User: A phenylalanine sits among arginines on a helical face of MoxX, the methanol utilization control regulatory protein of Paracoccus denitrificans. What does a nanobody need to fit there?

The target sequence: MQAALKLQSDDARPLQILIVDDHPVVAEGWGRIIRTKTACEIASAPSASEGWRAWRQARPDLMVVDLSIGRNKIAGIRLIERLRRVDPDLPILVFTMHRSPVLARRALMFGANGIINKDSPPAEICAAFTEVARGGNYVDSRLAMQIALLNVSRPGTSAPRLTGREEEILGMITEGMSYRDIADRACISYKTVSNVSLVLKDKLGAANLADLVVKGIRYFEGD

The starting nanobody: EVQLLESGGGLVQPGGSLRLSCAASGFTSSWYQSSWVRQAPGKGPEWVSGIIGPGGFIYYADSVKGRFTISRDNSKNTLYLQMNSLRAEDTAVYYCAREEYGGWNIGKPKDYRGQGTLVTVSS

Here is the predicted structure of the unmutated complex.
């Protein structure tokens, strides 16, 4: 069928795309890039619940889902799971700011077909869109390798349960960002970052920030 | 009770081929992930290949890419690994590992693993 979509839809109607992202400027920029390659009509929804309602009403040809909806990494993944339970063939492309094999793997496990970083070159954005629209998969080879290293079939691996916010902040800590930079990047207070960092140290058994960096790296590597 | 049973291993010369199968029984829900893991003598476990999610994203370890092909038949609840151009370093016990859908506990994966099937590549 798709392959189906690519061959027949070029003669019929523009592709209907729904972008679920609470940052409309980013979604608009992405849409301009895709229109250079494919006749399409783009709608957006600012939340997971709005995305679900819009999907149910319009049944778009492809969904683009940001994982960080409302600073909740789980909201985007939950939407993907919900969509996939109803429509096993819906093309779903994740469009995210974060390079986390843990979050990427979760998105794939719950039904995403592809993953592209928001700061990817326009040519890669077009390639990802084209492949996913055809019913294929898109993950670059480096991310694919990192996801493979997280395989849940690895013997003896066990990791504490973290919320989406905890994983996002931990990810930035492991990249060496200061709490101030994290607060600015995530648009939250320094105090909130500091409080989450205390929770992370407790959950990961880290004695201090340096130890948390080490344990966080192990967490995202699936150790 | 869920059981995974691997088959198709054996002794083969370098350059040969084998096809491994993993049949699942006692299972009626969906799999999040299905994979092959191998353990060579004296080594730790190494993942080989996997299929993630209902979208069917497939990945391979670099060491087997282009030589091995993973596939699944959901109607038979069976996972396959076609192994071509086998090398001595592919000698290992190959395990089927599958994660059951049903939990949000990311830090505690719900895994099932078979007993393994031995592949020996020897000249």

Reply: All structures and outcomes here are computed predictions, not assay results. The binder starts with Tyr32, Tyr101 and Trp104 against that phenylalanine, the target's Phe110. Each round is compared with the parent sequence, the best design so far.

User: What does G103S+D111F do in CDR3?

Reply: Predicted affinity rises, and both swaps enter the parent sequence. Ser103 grazes target Glu81 and Arg85, where glycine had no steady contact, while Phe111 loses the aspartate's faint touch on target Ser153. The pose shifts: binder Trp31 settles against target Glu81, Arg84 and Arg85, while binder Tyr32 loosens from Met109 and Phe110. That repacking may explain the gain, but neither swap can be credited alone.

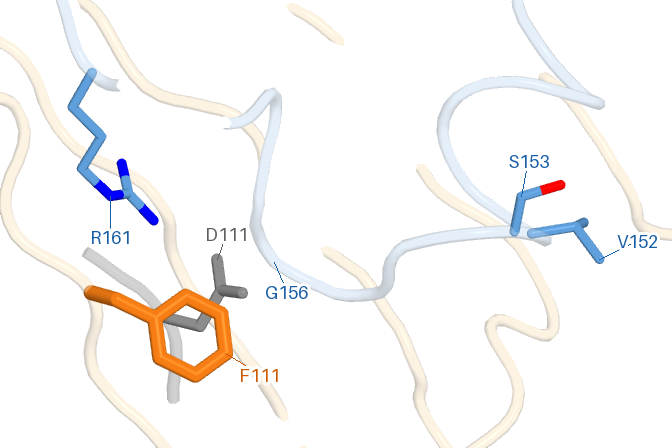
D111F near target Val152, Ser153 and Arg161, with the old side chain gray, the new one orange and target residues blue. Throughout, dashed lines are the polar contacts of just the one model drawn; the description keeps to bonds found in a majority of the models.

User: And G102D, in the same loop?

Reply: Predicted affinity holds level, so the parent sequence stays. Glycine brushes target Arg85, but aspartate finds no steady partner despite its complementary charge.

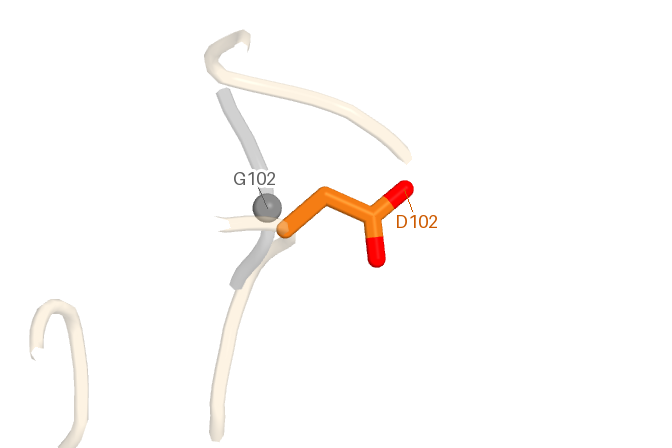
G102D, with no target residue close enough to draw.

User: How does Q33Y fare in CDR1?

Reply: It is expected to be a much weaker binder. Gln33 hydrogen-bonds to target Arg105 and rests against Met109, whereas the tyrosine variant cannot be placed reliably. The ring may be too bulky there.

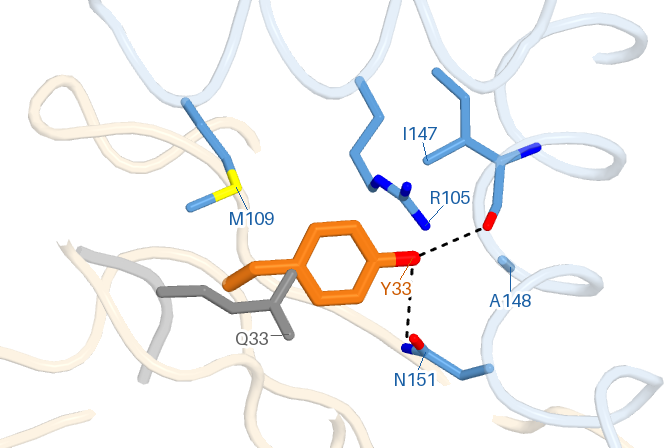
Q33Y with target Arg105, Met109 and Asn151.

User: What about G56N+G102N?

Reply: The pair roughly ties in the prediction and is not kept. Like the glycines they replace, Asn56 in CDR2 only skims target Asn137, and Asn102 target Arg85.

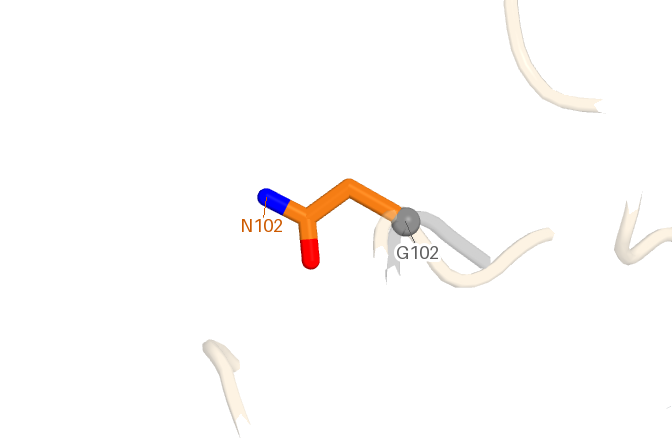
G102N, with no target residue within drawing range.

User: What happens with Y32V+E99Q?

Reply: Predicted affinity falls sharply, and no dependable pose remains. Binder Tyr32 only grazes target Met109, but Glu99 in CDR3 forms salt bridges with target Arg105 and Arg161. Losing that charge is the likelier cause, though this round does not separate the swaps.

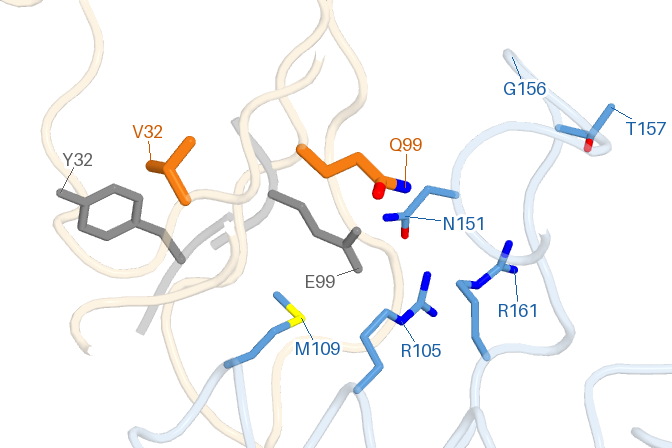
Y32V+E99Q with target Arg105, Met109 and Arg161.

User: And S30R in CDR1?

Reply: It comes out ahead in the prediction and joins the parent sequence. Serine has no steady contact, whereas the longer arginine hydrogen-bonds to the backbone of target Arg84. That bond apparently outweighs repulsion from the target's nearby Arg85.

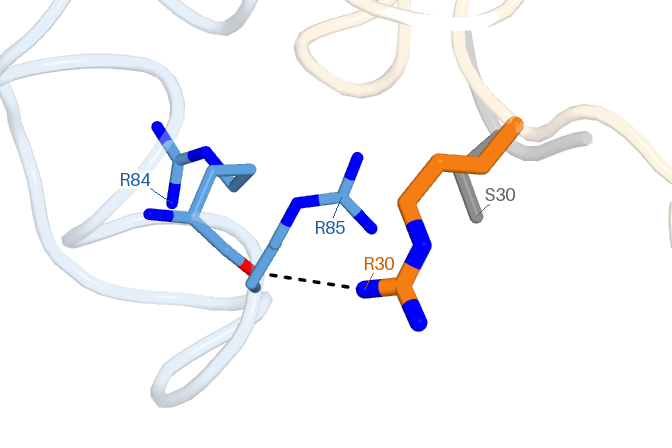
S30R with target Arg84 and Arg85.

User: What does P54Q+F111Q give?

Reply: Predicted affinity decreases greatly, and the binder's placement becomes uncertain. Pro54 in CDR2 nestles against target Arg84, Phe110 and Gly111, while binder Phe111 has no lasting contact. This suggests, without proving, that proline's compact, rigid ring is the greater loss.

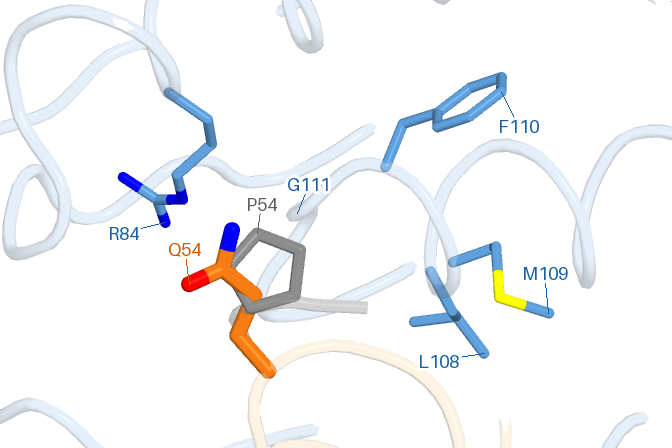
P54Q with target Arg84, Phe110 and Gly111.

User: How about W31Y in CDR1?

Reply: It is expected to be a weaker binder. Trp31 hydrogen-bonds to target Glu81 and lies across Glu81, Arg84, Arg85 and Phe110. Tyrosine covers only Glu81 and Phe110, probably being too small to span the arginines as well. Binder Arg30 also loses its hydrogen bond.

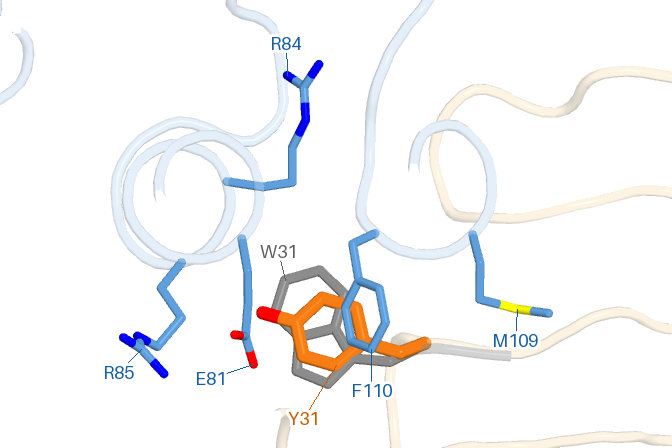
W31Y with target Glu81, Arg84, Arg85 and Phe110.

User: And Q33W+G53W?

Reply: This variant comes out far behind in the prediction, without a trustworthy pose. In the parent sequence, Gln33 hydrogen-bonds to target Arg105 and Asn151, and Gly53 in CDR2 lightly meets target Leu108 and Met109. Either tryptophan could crowd the interface.

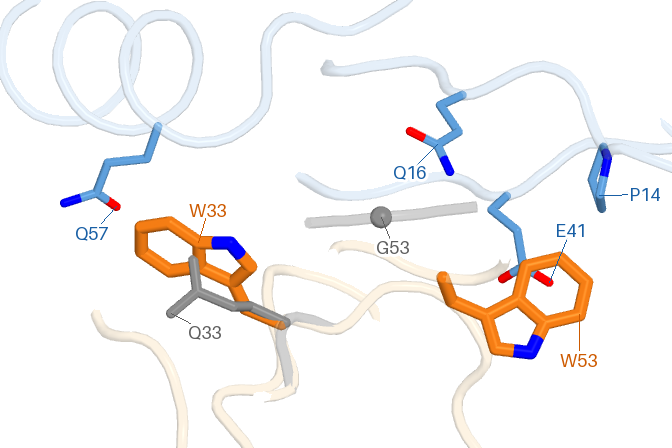
Q33W+G53W, with the old binder laid onto the new pose, near target Pro14, Gln16, Glu41 and Gln57.

User: What does W104D do in CDR3?

Reply: Predicted affinity increases, and the swap is carried forward. Trp104 has broad contacts, including target Ile74, Arg78, Glu81, Phe110 and Gly164, and aspartate keeps none. The pose shifts, however, and binder Asn105 now hydrogen-bonds to Glu81 and leans on Phe110. An acid may suit this arginine-rich face, but the contacts alone do not explain the gain.

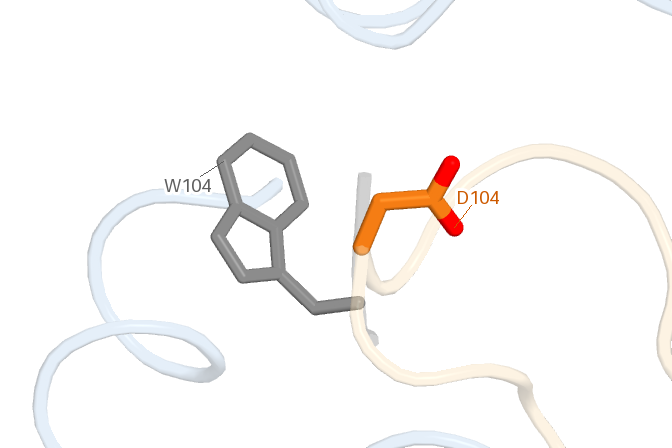
W104D, with the old binder laid onto the new pose and no target residue near enough to draw.

User: What about G102R?

Reply: Predicted affinity hardly moves, so glycine stays. Arginine adds a glancing contact with target Phe110, while a shift in pose costs binder Asn105 its contacts with Glu81 and Phe110. With aspartate and asparagine also tolerated, position 102 looks peripheral.

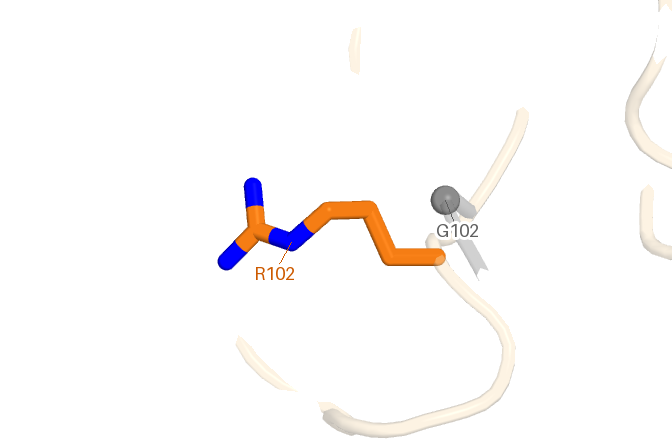
G102R, with the old binder overlaid on the new pose and no target residue in range.

User: How does W31Y fare on this parent sequence?

Reply: Predicted affinity falls again. Tyrosine gains a hydrogen bond to target Glu81 but gives up tryptophan's packing against Arg84 and Arg85, which supports the idea that ring area matters here.

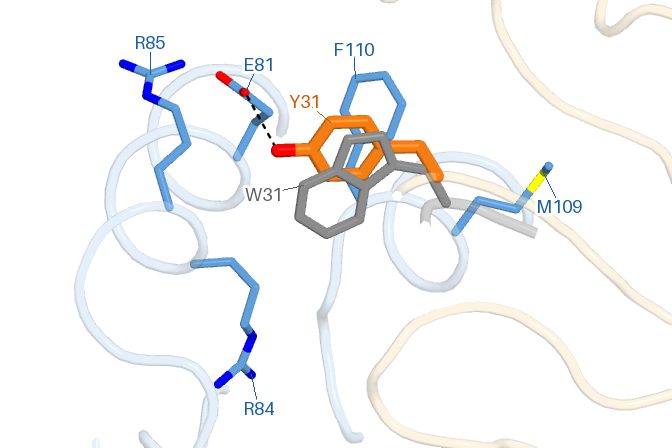
W31Y beside target Glu81, Arg84, Arg85 and Phe110.

User: And N105W in CDR3?

Reply: It draws about level in the prediction and is not adopted. Asparagine's hydrogen bond to target Glu81 disappears, and in a shifted pose tryptophan lies against target Ile74, Arg78, Phe110 and Gly164. The gains and losses seem to cancel.

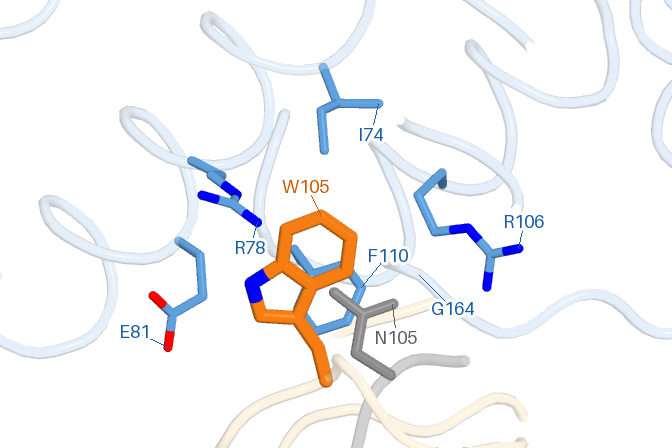
N105W with target Ile74, Arg78, Glu81 and Phe110.

User: What happens with G56Q in CDR2?

Reply: It comes out behind in the prediction. Glutamine skims target Asn137 just as glycine does, so the local contact offers no explanation. Elsewhere, binder Pro54 leaves target Phe110 and binder Trp47 leaves Val152. Since asparagine is tolerated here in an earlier pair, glutamine's extra length may be responsible.

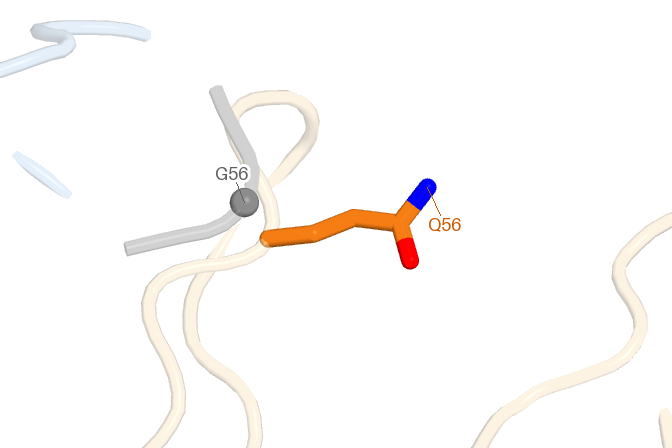
G56Q, with no target residue close enough to show.

User: What about K108T+F111H?

Reply: Predicted affinity is essentially unchanged, and the parent sequence stands. Binder Lys108 rests on target Ala159, whereas threonine meets Arg161 and hydrogen-bonds to the Leu162 backbone. Unlike the unengaged phenylalanine, His111 bonds to the backbone of target Ser153 and touches Pro155. Extra contacts along this target loop seem to add little.

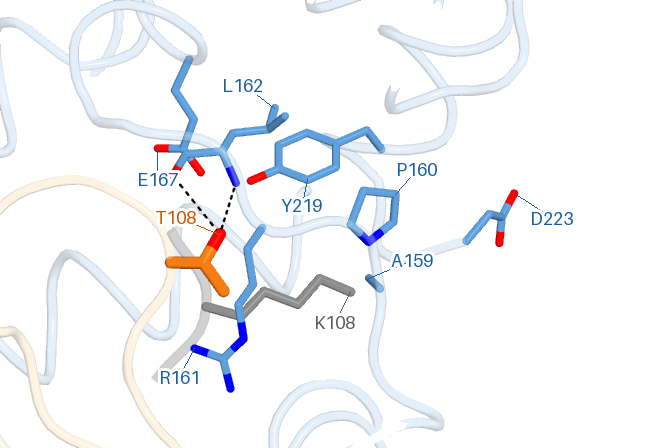
K108T with target Ala159, Arg161 and Leu162.

User: Which design ranks highest overall?

Reply: The one carrying S30R+G103S+W104D+D111F. It is expected to be a much stronger binder than the start, with moderate confidence in its modelled interface.

Its sequence: EVQLLESGGGLVQPGGSLRLSCAASGFTSRWYQSSWVRQAPGKGPEWVSGIIGPGGFIYYADSVKGRFTISRDNSKNTLYLQMNSLRAEDTAVYYCAREEYGSDNIGKPKFYRGQGTLVTVSS

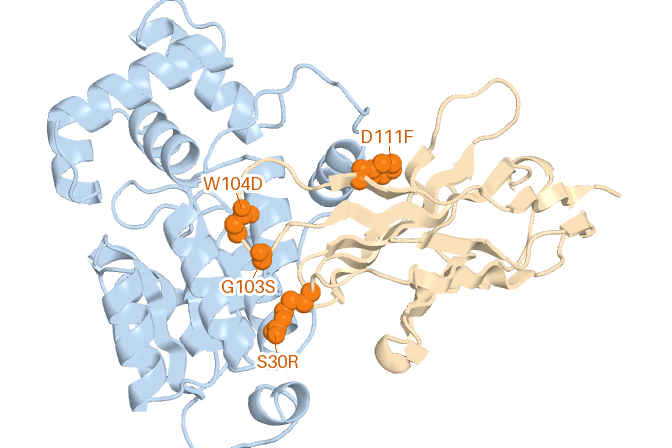
The whole final complex, with the target pale blue, the binder pale orange and side chains that differ from the start as orange spheres.

User: So what does this target want from a binder?

Reply: The predictions favor nonpolar cover for target Leu108, Met109 and Phe110, supplied by binder Ile52, Pro54, Phe57 and Tyr101. Beside that patch, they favor a broad tryptophan at binder position 31 across target Glu81, Arg84 and Arg85, and an arginine at 30 long enough to reach that helix. They also favor keeping binder Glu99 paired with target Arg105 and a slender, polar Gln33 near target Asn151. At binder position 104, aspartate ranks above tryptophan despite lacking steady contacts.

The predictions argue against aromatic bulk at binder position 33, tyrosine at 31 and glutamine at 56. Less directly, since the evidence comes from paired swaps, they also argue against enlarging Gly53, replacing Pro54 or neutralizing Glu99.